The target is an oxidoreductase molybdopterin-binding domain-containing protein from Deinococcus, possibly just one domain of it.

Target sequence: MPSSNSGPFQYLRPGRSMLPAAKPGERVMLTLESPGGRFKLTRAQLLALPTMRYTTEQPQLHRTFTYEGVPLRDLARLGGFAGKDLRVYASNGFMTIIRASDYLNTPMMLAHTAGGKTIPVLEKGPLTIVIPSNATQLPARLYSRYWVWYAVKISPAP

Its site combines the stretch from Ser91 to Phe94, a loop carrying Val121 and Leu122, and a largely aromatic run from Ser144 to Tyr150, with Val152 and Lys153 nearby. The binder is a helical, 63-residue miniprotein.

Starting binder: MENIEELVQDPEFRAYVEKFAAGKSDEEVRKILEDYLASVEKDSQEAQFIKMLMYYYFTVRKQ

Predicted starting complex, target first:
Amino acid sequence: MPSSNSGPFQYLRPGRSMLPAAKPGERVMLTLESPGGRFKLTRAQLLALPTMRYTTEQPQLHRTFTYEGVPLRDLARLGGFAGKDLRVYASNGFMTIIRASDYLNTPMMLAHTAGGKTIPVLEKGPLTIVIPSNATQLPARLYSRYWVWYAVKISPAP
Amino acid sequence: MENIEELVQDPEFRAYVEKFAAGKSDEEVRKILEDYLASVEKDSQEAQFIKMLMYYYFTVRKQ
């Protein structure tokens, strides 16, 4: 179901009601995994989900990008664990927990696009979590762990 | 799904490491990376990135 604007959540696209089918051999970019099952998502499927766009400074690179991505609340809903804290895994072994109160109240998103193109590894892609610059409750100096680089899996935290 | 191989096979990442290593011996690279790793918070993203560099440099690159 497409998401709609509410408060700080302002969508570029509401998402398609049906995701495109994955082609055989297509790369899985993200796994949403819970006790209830797994959703494996290709890039084309991620691009079909509800999408936000905003400009923010990446705190480790000290560079500003205009990102597009899927809000974490929408990924949690798709995975069947809306409202749960999220365990987010990076492909290099990093893992952190993102609190539900944070991603439900601040439009944090899993970015797949920066400056209109895919995000390179040296810019912390292909998928990275970003936070809007106006989220004063989640200042980057204290929440840099939320800006997960090379994100590959999200699951509910116990 | 902690598969580091996709990251270290990226051509731009490999070029970055070659630039970092230019003009340095393996022992100089090891000391620099070990010093960086000791200076960052354990289990941080920075620590995992440095471990990724060490893995690539001393394991993948040497094959």

All structures and outcomes here come from computational prediction, and none is measured. Each candidate is compared with the parent, the best design up to that point.

Q: Tell me plainly, is E2Q with E12W predicted to help or harm binding?

A: Harm, and badly. In the parent, the binder's Glu2 rests against target Gly93, and its Glu12 against target Leu122. The candidate removes two negative charges and adds a bulky ring. It has no reliable modelled pose, so contacts cannot say which change matters.

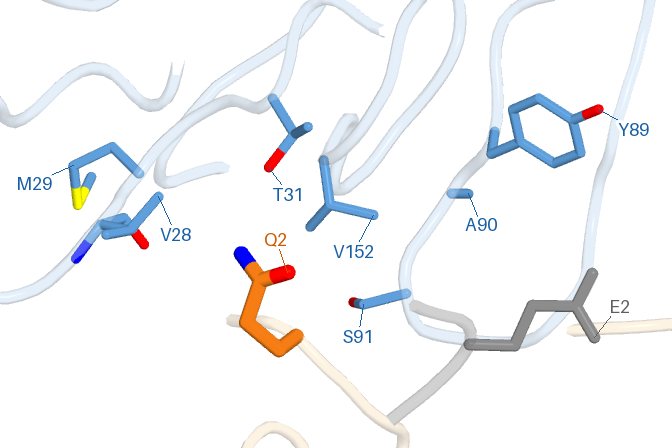
E2Q laid onto the parent's pose near target Thr31, Ser91 and Val152, with the old side chain gray, the new one orange and target residues blue. Only one of the repeated predictions is pictured each time, with dashes for its possible hydrogen bonds; only those that persist from model to model count as bonds in the text.

Q: Would L7R with F49V be expected to help or hurt the interaction?

A: Hurt, greatly. The binder's Leu7, in helix 1, nestles among target Ser91, Asn92, Val121 and Tyr150, while its Phe49, in helix 4, lies against target Trp149. A long, charged arginine may fit that partly nonpolar niche poorly, but no dependable pose emerges to check this.

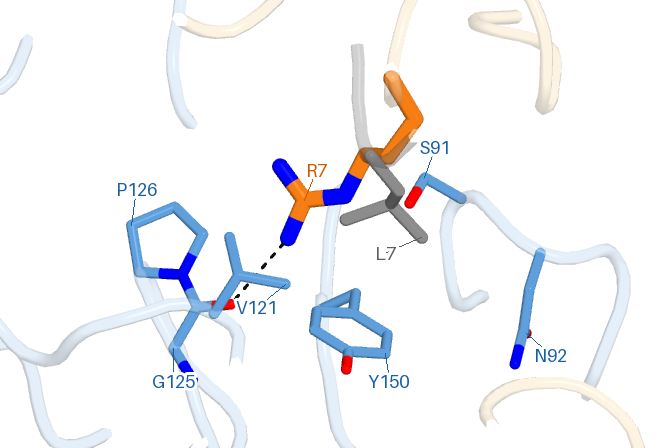
L7R among target Ser91, Asn92, Val121 and Tyr150.

Q: Is modelled complex formation favoured or disfavoured by L7H with F49T?

A: Favoured. The binder's His7 keeps leucine's contacts with target Val121 and Tyr150 and adds a hydrogen bond to target Ser91. Its Thr49 trades packing on target Trp149 for a hydrogen bond to target Asn92. Binder Gln48 and Met52 also settle against that asparagine, and binder Glu12 bonds to the backbone of target Val121. Compact polar groups seem to suit this polar patch. The pair becomes the new parent.

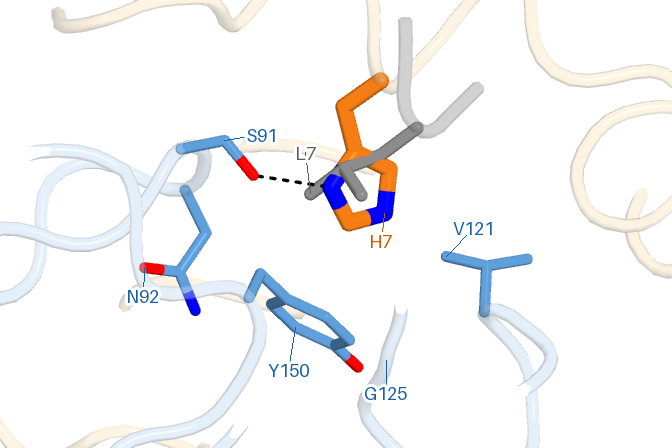
L7H beside target Ser91, Val121 and Tyr150.

Q: Is the N3T, I4N candidate predicted to hold the target more tightly?

A: Seemingly not; its grip loosens sharply. Binder position 3 gives up packing on target Val152, and both new side chains merely brush the region around target Ser91. Binder Gln48 also loses a hydrogen bond to the backbone of target Asn92, hinting at a disturbance beyond the N-terminus.

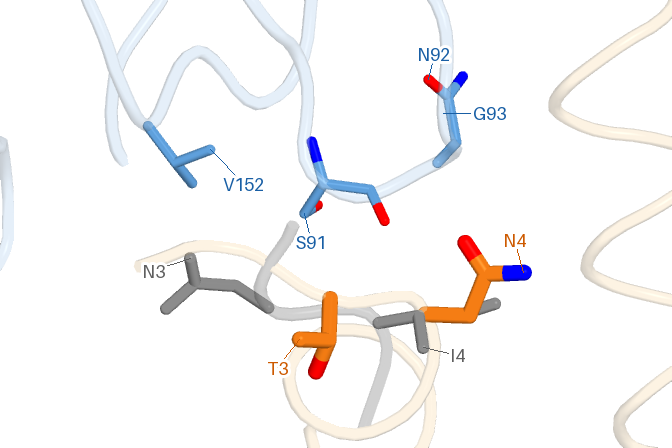
N3T and I4N near target Ser91, Asn92, Gly93 and Val152.

Q: Does the N3G, Q45K candidate bind less well than the parent in the model?

A: Yes, much less well. The binder's Gln45, in helix 4, packs against target Phe94, Val148 and Trp149 and hydrogen-bonds to the backbone of target Trp147 and Trp149. Lysine bonds to target Ser144 but loses the Trp149 bond and the Val148 contact, perhaps because it can only donate hydrogen bonds, whereas an amide also accepts them. Binder Gly3 only grazes the target, and binder Glu12 loses its backbone partner.

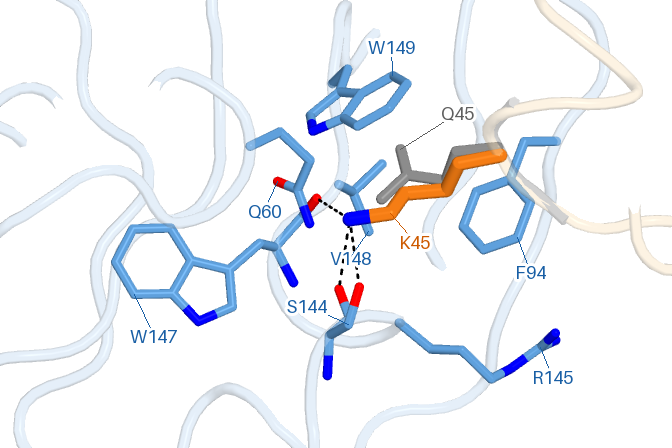
Q45K with target Phe94, Ser144, Trp147, Val148 and Trp149.

Q: Plainly, do E12D, F13R, Q45V and M52A together help or harm predicted binding?

A: They harm it severely, and no trustworthy pose remains. On the binder, valine cannot make Gln45's side-chain hydrogen bonds, aspartate has less reach than Glu12, and alanine removes most of the Met52 side chain that meets target Asn92. Arginine also puts a charge where Phe13 skimmed target Val121. Any of these could contribute.

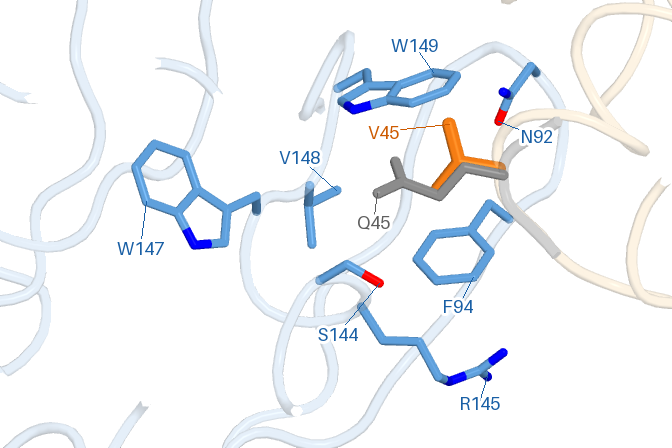
Q45V laid onto the parent's pose near target Phe94, Trp147, Val148 and Trp149.

Q: Would N3G with Q48Y help or hurt the modelled interaction?

A: Help. The binder's Tyr48 covers target Asn92, Gly93 and Phe94 as glutamine did, though without the backbone hydrogen bond. A flat ring may suit the surface that glycine leaves open. Binder Gly3 makes little contact, but Met1 now packs on target Asn92 and Gly93, and binder Glu2 hydrogen-bonds to target Thr31. Both substitutions carry forward, and N3G's presence here casts suspicion on Q45K in the earlier pairing.

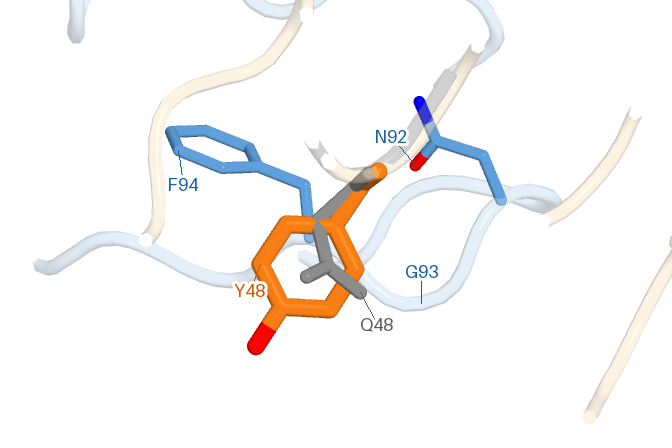
Q48Y against target Asn92, Gly93 and Phe94.

Q: Is complex formation predicted to be favoured or disfavoured by I4A, H7M, D10N and Y48M?

A: Strongly disfavoured. The binder's Met7 still meets target Val121 and Tyr150 but lacks the bond to target Ser91, and its Asn10 draws back from Val121. Binder Met48 keeps tyrosine's neighbours. Links to target Thr31, Val152 and Arg145 disappear. New ones, including a backbone bond from binder Ala4 to Ser91 and a salt bridge from binder Glu6 to target Arg27, evidently do not compensate.

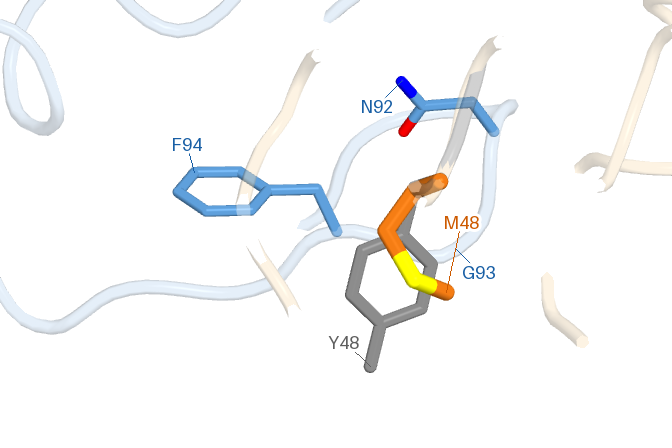
Y48M next to target Asn92, Gly93 and Phe94.

Q: Is the K19R, D43G candidate expected to hold on more tightly?

A: Seemingly not; its grip stays similar. The binder's Lys19 has no lasting target contact, and arginine only skims target Leu122. Binder Gly43 loses aspartate's backbone hydrogen bond to target Arg145, suggesting that this bond contributes little. The parent stays.

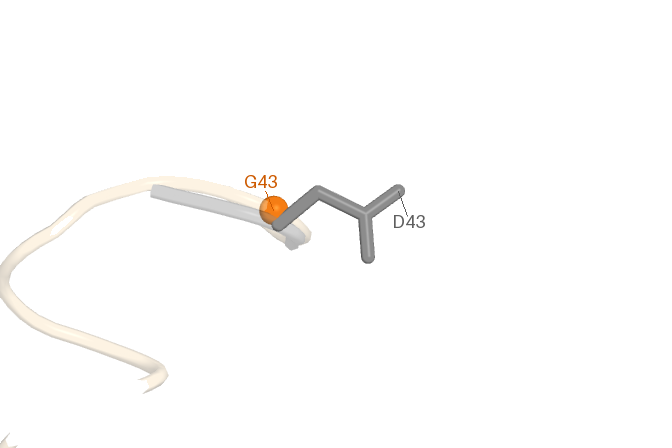
D43G, with no target residue close enough to be drawn.

Q: Is the D10I, E12W candidate predicted to bind less well than the parent?

A: Yes, far less well. The pose shifts, and the binder's Trp12 leaves target Leu122 for Ser91, Val121 and Tyr150, the niche that binder His7 fills in the parent. Binder Ile10 loses touch with the target, and contacts from binder Met1, Glu2 and Glu6 fall away. The large ring may find new partners at the expense of the overall fit.

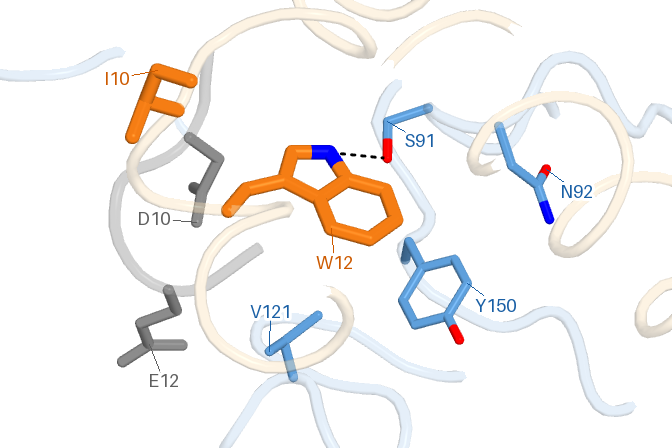
E12W and D10I near target Ser91, Asn92, Val121 and Tyr150, with the old binder laid onto the new pose.

Q: In plain terms, does H7Y with E12Q help or harm computed binding?

A: It harms it greatly. The binder's Tyr7 packs on target Val121 and Tyr150 but makes no bond to target Ser91, possibly because its hydroxyl lies farther out than histidine's nitrogens. Binder Gln12 moves from target Leu122 to Pro120, and binder Glu2 lets go of target Thr31 and Val152.

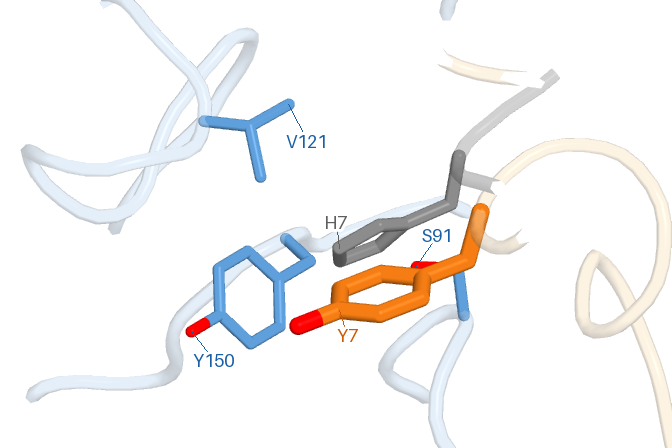
H7Y among target Ser91, Val121 and Tyr150.

Q: Would G3T with H7A be expected to help or hurt?

A: Hurt, by a wide margin. The binder's Ala7 is too short to fill the niche, losing both the bond to target Ser91 and the packing on target Val121 and Tyr150. Binder Thr3 just grazes Ser91, while the first two binder residues lose packing contacts.

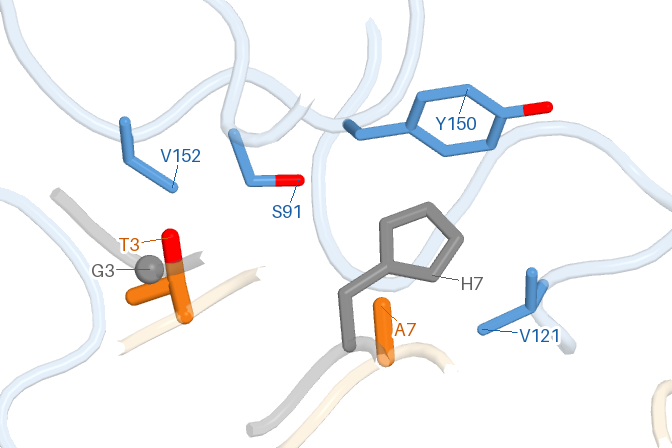
H7A and G3T near target Ser91, Val121, Tyr150 and Val152.

Q: Does the model favour or disfavour complex formation with E2L and Q45E?

A: It disfavours it heavily and finds no convincing pose. Leucine cannot keep binder Glu2's hydrogen bond to target Thr31, though it removes a like-charge encounter with target Glu33. Glutamate matches binder Gln45's shape, but it cannot donate hydrogen bonds and would put a charge among nonpolar side chains.

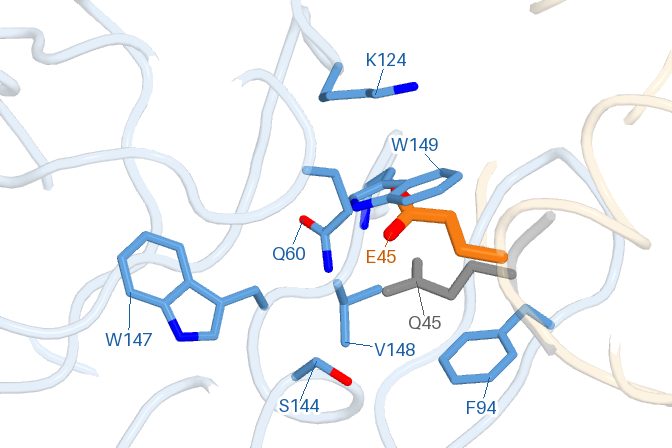
Q45E laid onto the parent's pose near target Phe94, Trp147, Val148 and Trp149.

Q: Does the E46I, Y48S candidate hold on more tightly in the prediction?

A: Seemingly not; its grip is about the same. The binder's Ile46 lies against target Trp149, as glutamate did. Its Ser48 loses target Gly93 but keeps Asn92 and Phe94. Either the tyrosine ring is dispensable or a nonpolar residue at 46 offsets its loss. The parent is kept.

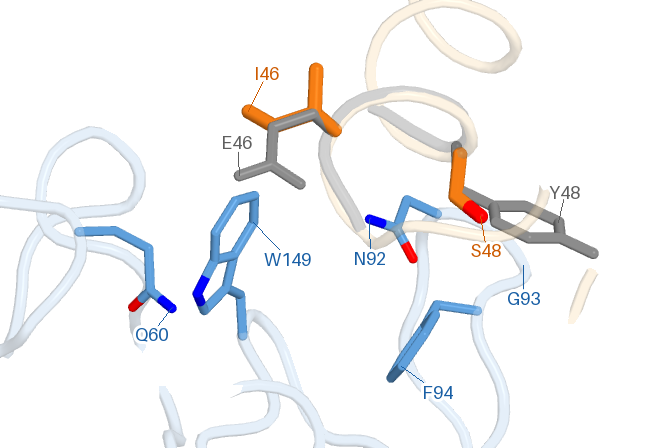
Y48S and E46I with target Asn92, Gly93, Phe94 and Trp149.

Q: Is the E46Q, Y48F candidate computed to bind less well than the parent?

A: Yes, less well. The binder's Gln46 still meets target Trp149, and its Phe48 still covers target Asn92, Gly93 and Phe94. Binder Glu2 slips off target Val152, but the contacts at the substituted positions do not explain the drop.

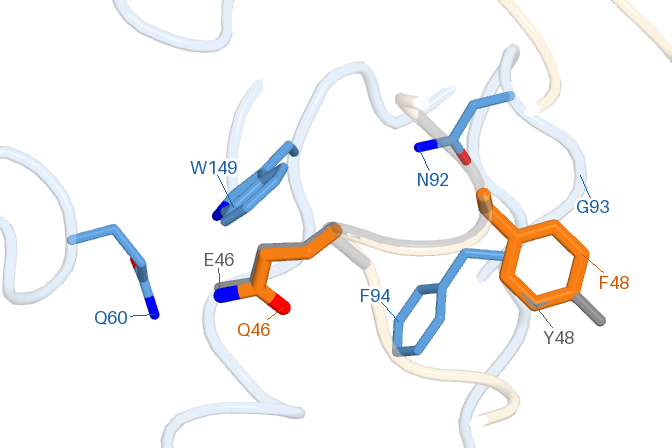
Y48F and E46Q with target Asn92, Gly93, Phe94 and Trp149.

Q: Tell me plainly, do M1T, I4L, D43G and E46M help or harm predicted binding?

A: They help. The binder's Thr1 touches target Ala90 to Gly93 only lightly, where methionine packed more closely, and its Leu4 grazes target Ser91 as isoleucine did. Binder Gly43 keeps the backbone bond to target Arg145 this time. Binder Met46 offers target Trp149 a flexible, nonpolar partner in place of a charge, which may be useful, though the contacts show no clear cause. All four pass into the new parent.

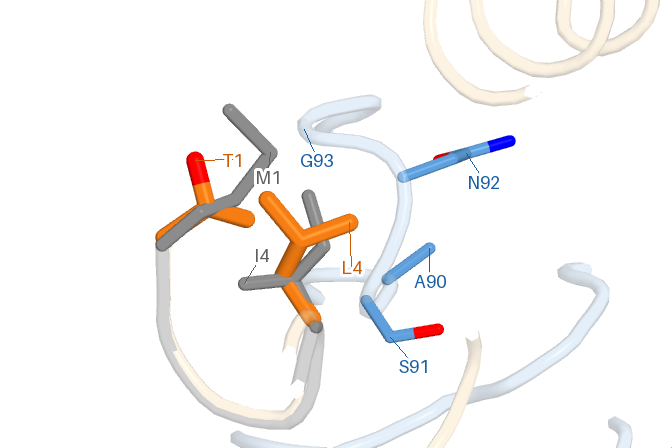
M1T and I4L near target Ala90, Ser91, Asn92 and Gly93.

Q: Would Y16F, S44M, Q45A and Y48D help or hurt the modelled interaction?

A: Hurt, severely, leaving no credible pose. On the binder, alanine strips away Gln45's bonding amide, and aspartate puts a charge where Tyr48 lay against target Phe94. Binder Tyr16, beside target Leu122, loses its hydroxyl, and the peripheral binder Ser44 gains bulk. Their effects cannot be separated.

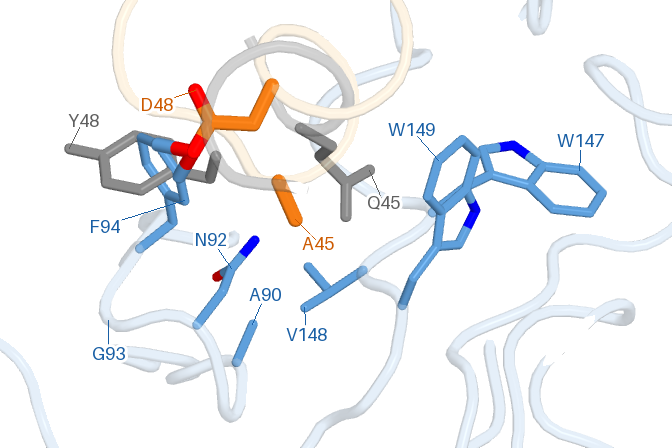
Q45A and Y48D near target Asn92, Phe94, Trp147 and Trp149.

Q: Is complex formation expected to be favoured or disfavoured by E2L with E6A?

A: Neither; it is essentially unaffected. The binder's Leu2 still packs on target Val152 and Lys153, without glutamate's salt bridge to Lys153 or hydrogen bond to target Thr31. Binder Ala6 retains only a faint contact with target Arg27. These polar links seem expendable, which points to Q45E as the likelier problem in the earlier E2L candidate. The parent stands.

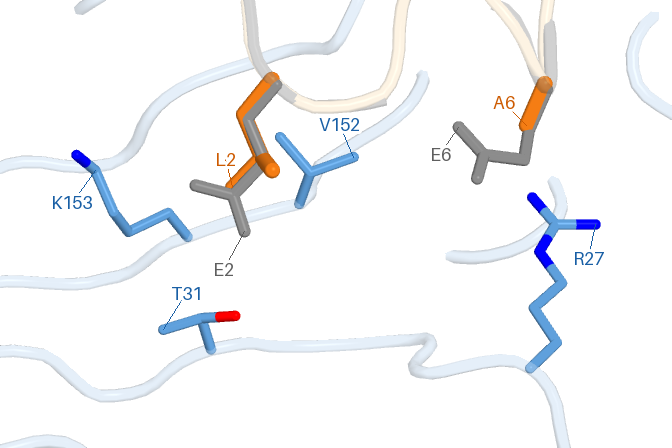
E2L and E6A near target Arg27, Thr31, Val152 and Lys153.

The best design overall carries M1T, N3G, I4L, L7H, D43G, E46M, Q48Y and F49T. It is predicted to bind far better than the starting binder, with a confidently modelled interface.

Final binder: TEGLEEHVQDPEFRAYVEKFAAGKSDEEVRKILEDYLASVEKGSQMAYTIKMLMYYYFTVRKQ

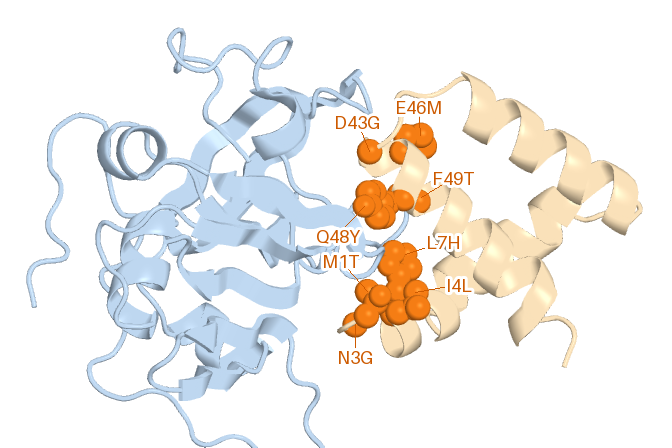
The final complex, with the target pale blue, the binder pale orange and side chains that differ from the start as orange spheres.

Q: What does this target want from a binder?

A: The predictions favour hydrogen-bonding groups that also pack closely, though every candidate combines substitutions, so single-position lessons are inferences. Binder position 45 appears to need glutamine, bonding to the backbone of target Trp147 and Trp149. Position 7 does best with histidine, which bonds to target Ser91 while resting on Val121 and Tyr150. Binder Asp10, Glu12 and Tyr16 hold the target's Val121 and Leu122 loop, and binder Thr49 and Met52 meet target Asn92. The best design also sets Met46 against target Trp149 and Tyr48 over target Gly93 and Phe94, although isoleucine and serine there do about as well as glutamate and tyrosine. Binder positions 2, 6, 19 and 43 look tolerant.

The predictions argue against replacing binder Gln45 or Glu12, and against arginine, methionine, tyrosine or alanine at position 7. Every candidate with such a change is modelled to bind far worse.